The target was the ribonuclease VapC from Leptospira.

Target sequence: MKLLVDTSVWSEALRRKGKTLKSEETFLYQIIQTEDDISVTGIILQEILTGIREPKIFSEIEEQFRYFTFLSPSERDHIEAAKLRNALSKKGIVLATIDALIAQLAITYNLILATYDNDFLRLSGITKLKTLNFEDYKKSKRKRNID

Starting minibinder sequence: MPTPEQRARAARREDRRHGGRLTMEELAAYVARHFDLPVPLTPRQKSRVAGRMIIARMRGEDNEDDQ

Predicted structure:
Amino acid sequence: MKLLVDTSVWSEALRRKGKTLKSEETFLYQIIQTEDDISVTGIILQEILTGIREPKIFSEIEEQFRYFTFLSPSERDHIEAAKLRNALSKKGIVLATIDALIAQLAITYNLILATYDNDFLRLSGITKLKTLNFEDYKKSKRKRNID
Amino acid sequence: MPTPEQRARAARREDRRHGGRLTMEELAAYVARHFDLPVPLTPRQKSRVAGRMIIARMRGEDNEDDQ
Repeated sequence: MKLLVDTSVWSEALRRKGKTLKSEETFLYQIIQTEDDISVTGIILQEILTGIREPKIFSEIEEQFRYFTFLSPSERDHIEAAKLRNALSKKGIVLATIDALIAQLAITYNLILATYDNDFLRLSGITKLKTLNFEDYKKSKRKRNID
Repeated sequence: MPTPEQRARAARREDRRHGGRLTMEELAAYVARHFDLPVPLTPRQKSRVAGRMIIARMRGEDNEDDQ
């Protein structure tokens, strides 16, 4: 699968305090172990790094992101994201400007958006956006391992 | 170029620093970096190692304070 991994999935995996899962039980960990093509975009990278206050840790984490596919939006990508947002607004669906960009990038580059965010999950039936939640991912893995 | 013994000592040191939790791919990456050598991994192996390192570092599951 070709995946774009949303901030909600990163946040679950990277949480230091209040975590309820072991690292290997998280959605992100299982994606990293199994899937060949994992993308991040600038705003997702920015959101992850913004929470890191220690400069040494920041540099260490920044360096590791060089090993993922990085998506840089073009001018056309921003225009298409605006069109997507307007189309959803006509249907009474309000999507934040940044979320419209993330969704449009997943559509344009034929990526599956791995996310916990219901604002994205509800779009898969009414847009070209493909989404993946953790429960469906676990089912998909079991079927591939059985077959 | 480091000898097999030098590489083995570096690998044991890194493994102890991480509580014996490193995979063979992670050990290969750490040892290569210790000796300023190219990481001998495929792009997929590199992203897997990087992702596990990010998770461990951010969750505090490595012994970075001993570094």

Every structure and change in binding described here was predicted by a computational model, and none was observed in an experiment.

The first mutant changed Met58 to Gln in the binder's third helix. The starting design had no reliable placement on the target, so Met58 had no assignable partners. The mutant underperformed in silico. It could not be placed either, leaving the cost of this more polar side chain unexplained.

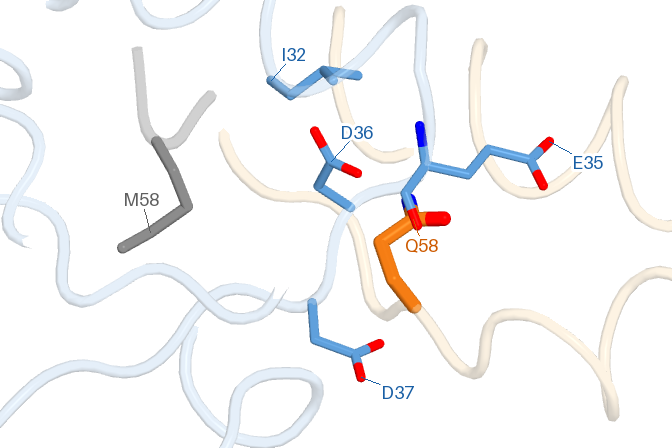
Met58 to Gln near target Ile32, Glu35, Asp36 and Asp37, with the old binder laid onto the new pose, the old side chain gray, the new one orange and target residues blue. The close-ups each come from a single predicted structure, whose polar contacts are dashed; the description keeps to bonds found in a majority of the models.

Arg7 to Met, in the first helix, was paired with Arg48 to Ala, in the third. Neither arginine had known contacts. Predicted binding was essentially unchanged. The position of the binder stayed uncertain, and the starting design remained the parent sequence.

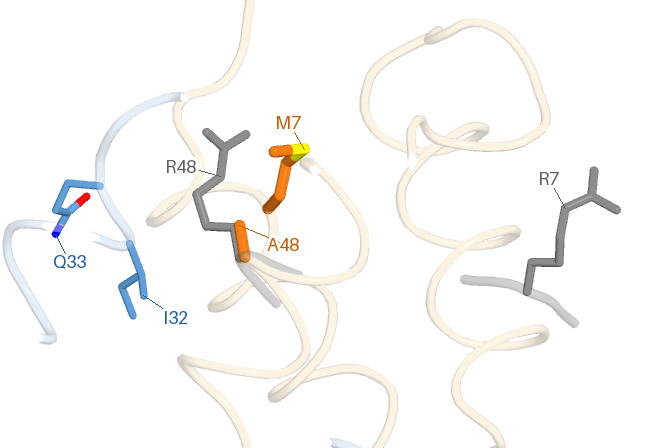
Arg7 to Met and Arg48 to Ala, with target Ile32 and Gln33.

Ala50 to Asn altered another third-helix residue with no established partners. This mutant was a poorer predicted binder and also lacked a dependable pose. Asparagine favors helices less than alanine does, which may have contributed.

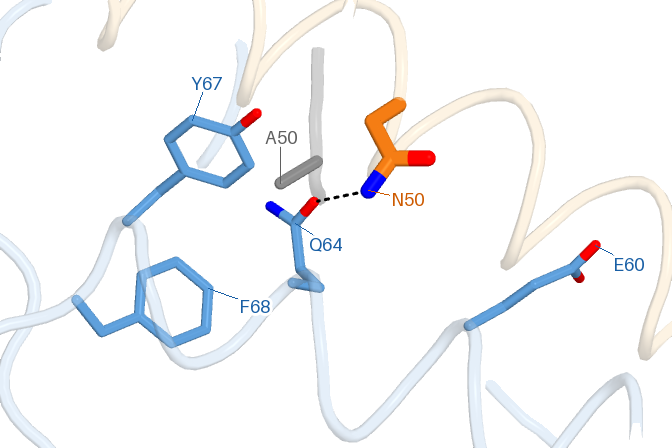
Ala50 to Asn, with target Glu60, Gln64, Tyr67 and Phe68.

The next mutant combined Arg44 to Trp with Ala50 to Val, both in the third helix and without defined contacts. The predicted effect was negative. No trustworthy complex emerged, and the loss could not be assigned to either hydrophobic replacement.

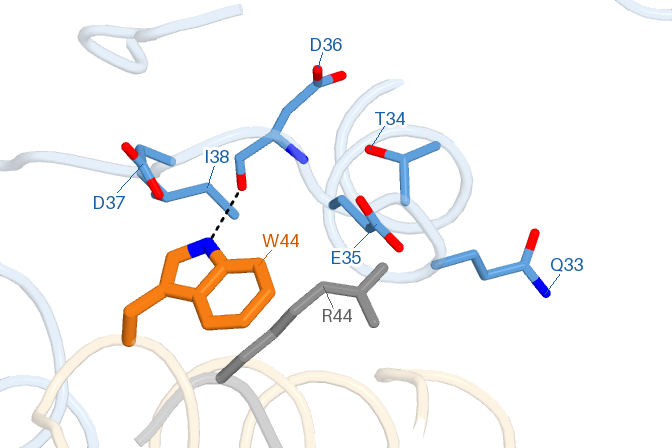
Arg44 to Trp beside the target stretch from Gln33 to Ile38.

Ala28 to Phe replaced a second-helix methyl group whose surroundings on the target were unknown. The mutant outperformed the parent sequence in silico and took its place. The complex was now well defined, with Phe28 resting against target Tyr67. Contact between the aromatic rings plausibly helped settle the binder into one orientation.

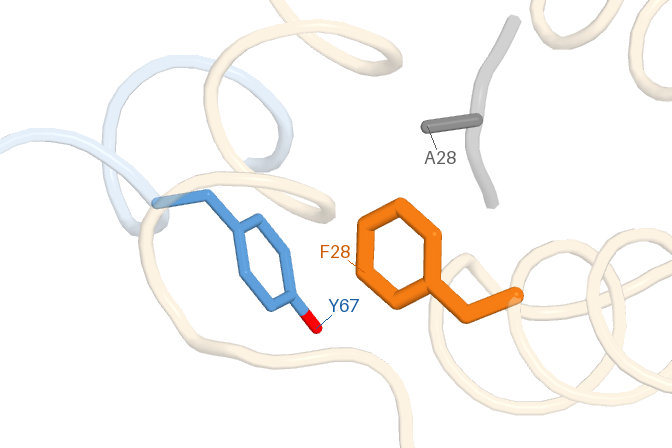
Ala28 to Phe with target Tyr67, the old binder laid onto the new pose.

Asp36 to Arg reversed the charge of a binder loop residue that made no persistent contact with the target. Predicted binding stayed about level, and the substitution was not kept. The arginine found no lasting partner either, suggesting that charge mattered little there.

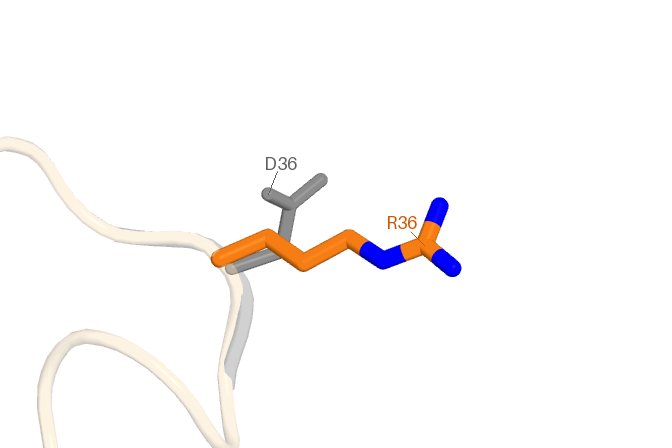
Asp36 to Arg, with no target residue near enough to draw.

Ile54 to Leu changed a third-helix residue nestled among target Leu14, Ile61, Gln64, Phe65 and Phe68. It was predicted to impair binding severely, and the binder lost its defined placement. Leucine matches isoleucine in size and hydrophobicity but branches farther from the backbone, so this largely nonpolar pocket appeared to be selective for shape.

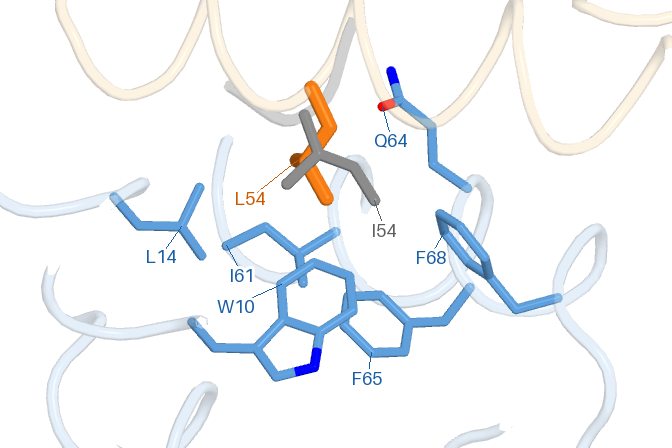
Ile54 to Leu among target Trp10, Leu14, Ile61, Gln64, Phe65 and Phe68.

Ala50 to Pro was tried where the binder's alanine now lay against target Gln64 and Tyr67. The mutant was a far poorer predicted binder, with no reliable pose. Proline cannot donate a backbone hydrogen bond and probably distorted the helix a turn away from Ile54.

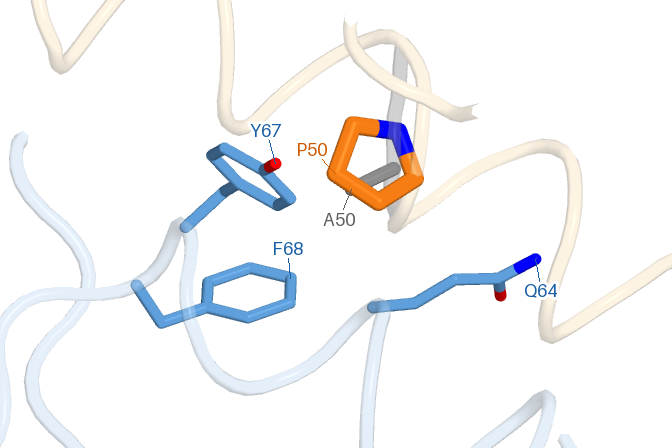
Ala50 to Pro, with target Gln64, Tyr67 and Phe68.

Glu5 to Asp and Arg48 to Lys were introduced together. In the first helix, Glu5 had hydrogen-bonded to target Tyr29, while Arg48 had touched target Ile32 and Thr34 and bonded to their backbone. The pair was expected to enhance affinity greatly and was carried into the parent sequence. Asp5 lay against target Gln33, and Lys48 bonded to the backbone of target Ile31, Thr34 and Asp36 while touching Ile32 and Glu35. Binder Arg7 gained a salt bridge to target Glu35 and binder Ile55 reached target Ile32, although binder Met24 left target Glu63. Lysine's compact ammonium group may have suited the carbonyls at this target helix end, but neither substitution was tested alone.

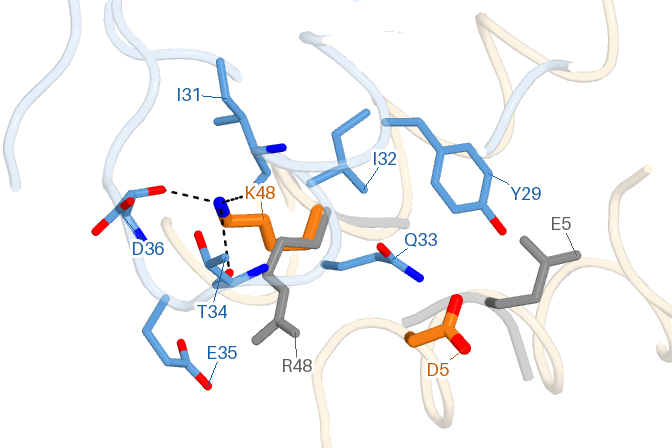
Glu5 to Asp and Arg48 to Lys, with target Tyr29 and Ile31 through Asp36.

Arg57 to Val came with Asp66 to Val. From the third helix, Arg57 had leaned on target Ile57 and Ile61 and formed a salt bridge with Glu60; Asp66, in the fourth, had no regular partner. The mutant performed much like the parent sequence in silico and was set aside. Val57 retained only target Ile61, and Val66 made no stable contact. Binder Ile55 lost target Ala13 and Ile32, and binder Arg59 lost target Leu14. The salt bridge seemed dispensable, unless the second substitution compensated.

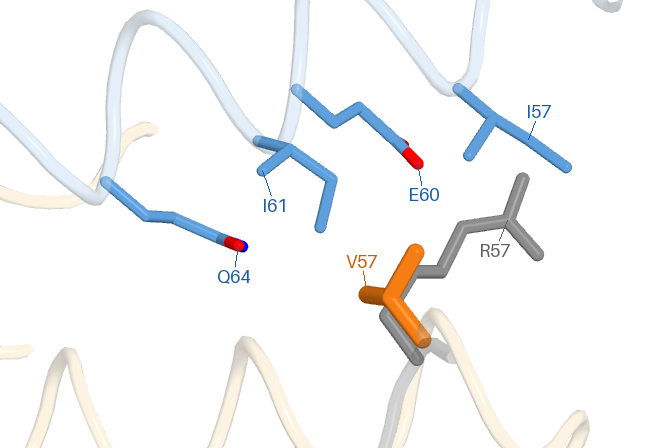
Arg57 to Val, with target Ile57, Glu60, Ile61 and Gln64.

Arg57 to Tyr put an aromatic ring in place of the same arginine, the partner of target Ile57, Glu60 and Ile61. The predicted effect was strongly negative. Tyr57 touched target Ile57 and Glu60 but not Ile61, and binder Ala50 gained contact with target Phe68. Since the valine mutant had also lacked the salt bridge, the ring's bulk or its separation from Ile61 was the likelier cause.

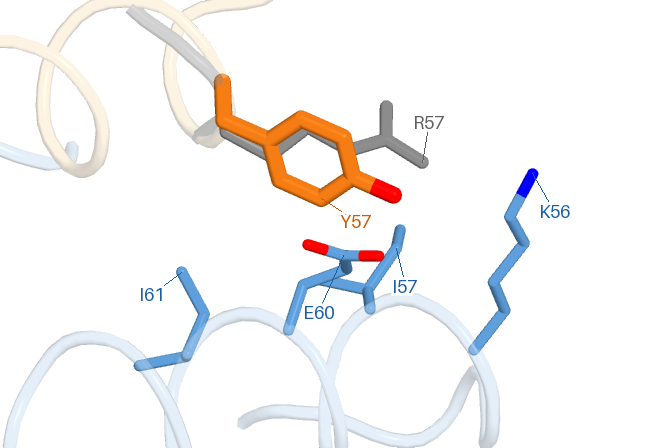
Arg57 to Tyr, with target Lys56, Ile57, Glu60 and Ile61.

Ser47 to Trp and Ala50 to Met enlarged third-helix residues that had touched target Phe68 and Tyr67, respectively. The mutant underperformed by a wide margin in silico and could not be placed with confidence. Crowding against the target's aromatic rings was plausible, though either substitution could have been responsible.

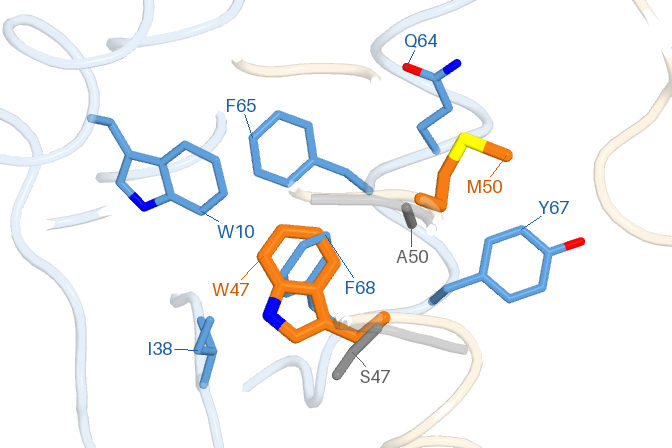
Ser47 to Trp and Ala50 to Met near target Gln64, Tyr67 and Phe68, the mutant laid onto the earlier design's pose.

Arg44 to His changed a residue that had touched target Glu35, bonded to its backbone and formed a salt bridge with Asp37. The predicted effect was neutral, and arginine was retained. His44 kept the backbone bond and both touched and hydrogen-bonded to target Glu35 and Asp37, perhaps making up for the lost ion pair.

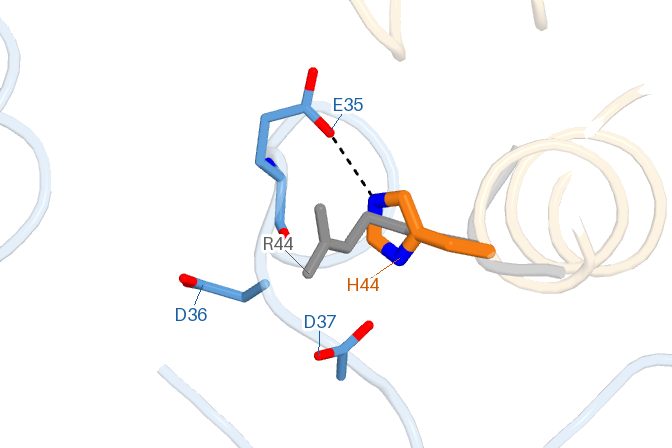
Arg44 to His, with target Glu35, Asp36 and Asp37.

Ala50 to Pro was revisited in the newer parent sequence, where the alanine touched target Tyr67. It was expected to reduce affinity sharply. The pose again became uncertain, consistent with a helix disruption that the improved interface could not absorb.

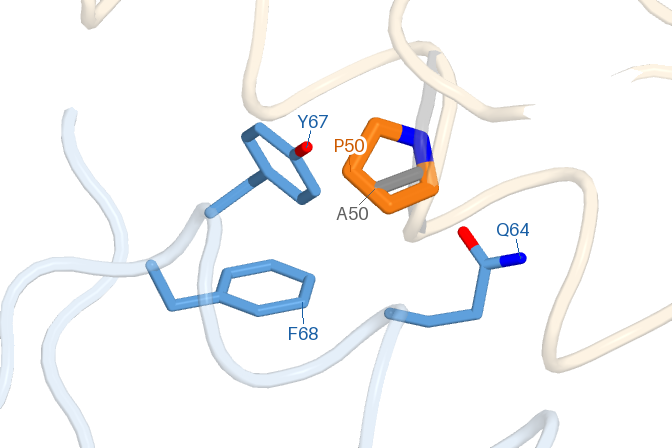
Ala50 to Pro in the newer background, with target Gln64, Tyr67 and Phe68.

Phe28 to Ala and Lys48 to Arg restored two starting residues. Phe28 had rested on target Tyr67, and Lys48 had bonded to the backbone of target Ile31, Thr34 and Asp36. The result was a much poorer predicted binder. Ala28 had no consistent partner, and Arg48 still touched target Ile32 and Glu35 but bonded only to the Thr34 backbone. Binder Met24 lost target Gln64, and binder Ile55 lost target Ile32. This fitted the earlier gains without showing how much each reversion cost.

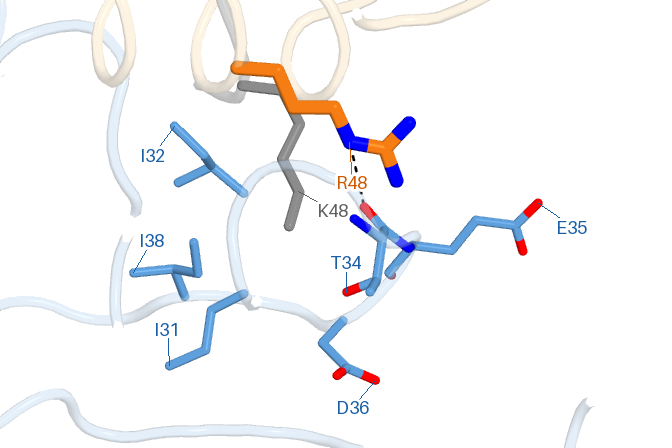
Lys48 to Arg, with target Ile31, Ile32, Thr34, Glu35, Asp36 and Ile38.

Arg44 to Ser shortened the side chain that had engaged target Glu35 and Asp37. Predicted binding hardly moved, and the parent sequence stood. Ser44 only grazed those residues. Binder Lys48 traded its target Ile31 bond and Glu35 contact for contact with Ile38, and target Ile32 exchanged binder Ile55 for binder Arg52. Binder Asp5 gained a hydrogen bond to target Gln33. Together with the histidine result, this suggested that the Arg44 salt bridge was not essential.

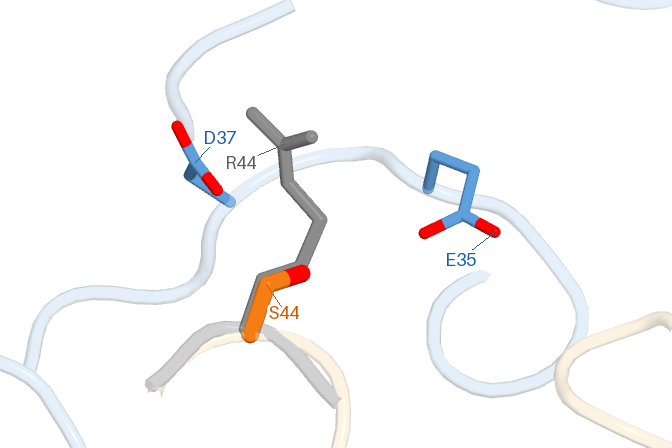
Arg44 to Ser, with target Glu35 and Asp37.

Arg7 to Met was now tested alone, at a position that formed a salt bridge with target Glu35. It was predicted to improve binding and joined the parent sequence. Met7 had no sustained target contact, but binder Pro4 met target Ile32 and binder Ser47 bonded to the backbone of target Tyr67, while binder Lys48 lost target Glu35. The benefit was probably indirect, perhaps a small repositioning of the binder once the ion pair was released.

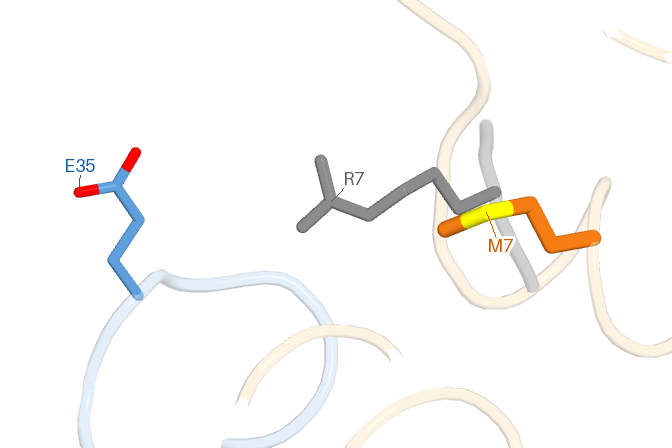
Arg7 to Met, with target Glu35.

Ser47 to Leu replaced the serine that touched target Phe68 and bonded to the Tyr67 backbone. The mutant underperformed in silico and was dropped. Leu47 contacted target Ile38, Tyr67 and Phe68, but the hydrogen bond was gone. Binder Arg44 moved from target Glu35 to a salt bridge with Asp36, binder Lys48 gained a bond to the target Ile32 backbone, and binder Pro4 lost Ile32. The added hydrophobic contact apparently did not repay the missing hydroxyl and the shifts around it.

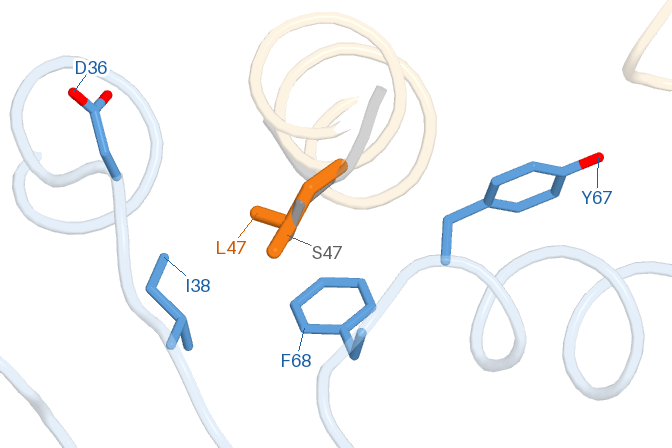
Ser47 to Leu, with target Asp36, Ile38, Tyr67 and Phe68.

The best design carried Glu5 to Asp, Arg7 to Met, Ala28 to Phe and Arg48 to Lys. It was a far better predicted binder than the starting design, with a confidently modelled interface.

Final sequence: MPTPDQMARAARREDRRHGGRLTMEELFAYVARHFDLPVPLTPRQKSKVAGRMIIARMRGEDNEDDQ

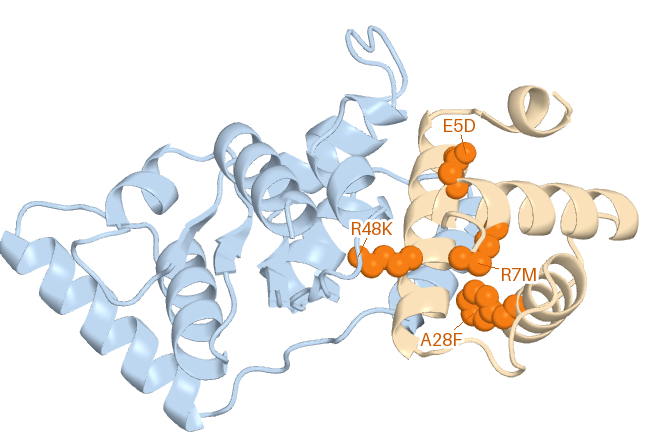
The final complex, with the target pale blue, the binder pale orange and side chains that differ from the start as orange spheres.

Against this target, the predictions favored a hydrophobic helix face built around binder Ile54, which fitted among target Leu14, Ile61, Gln64, Phe65 and Phe68. Binder Ile55 and Met58 extended that face toward target Leu28, Ile32 and Ile52, although neither was varied once a pose was established. The predictions also favored an aromatic ring at binder position 28 against target Tyr67, and small residues nearby: alanine at 50 and a hydrogen-bonding serine at 47. Lysine at 48, alongside aspartate at 5, suited the exposed backbone of target Ile31, Thr34 and Asp36.

Salt bridges appeared less important: binder position 44 accepted histidine or serine, 57 accepted valine in a double mutant, and 7 did better as methionine. The predictions argued against leucine at 54, tyrosine at 57, larger side chains at 47 or 50, and proline within the main contact helix.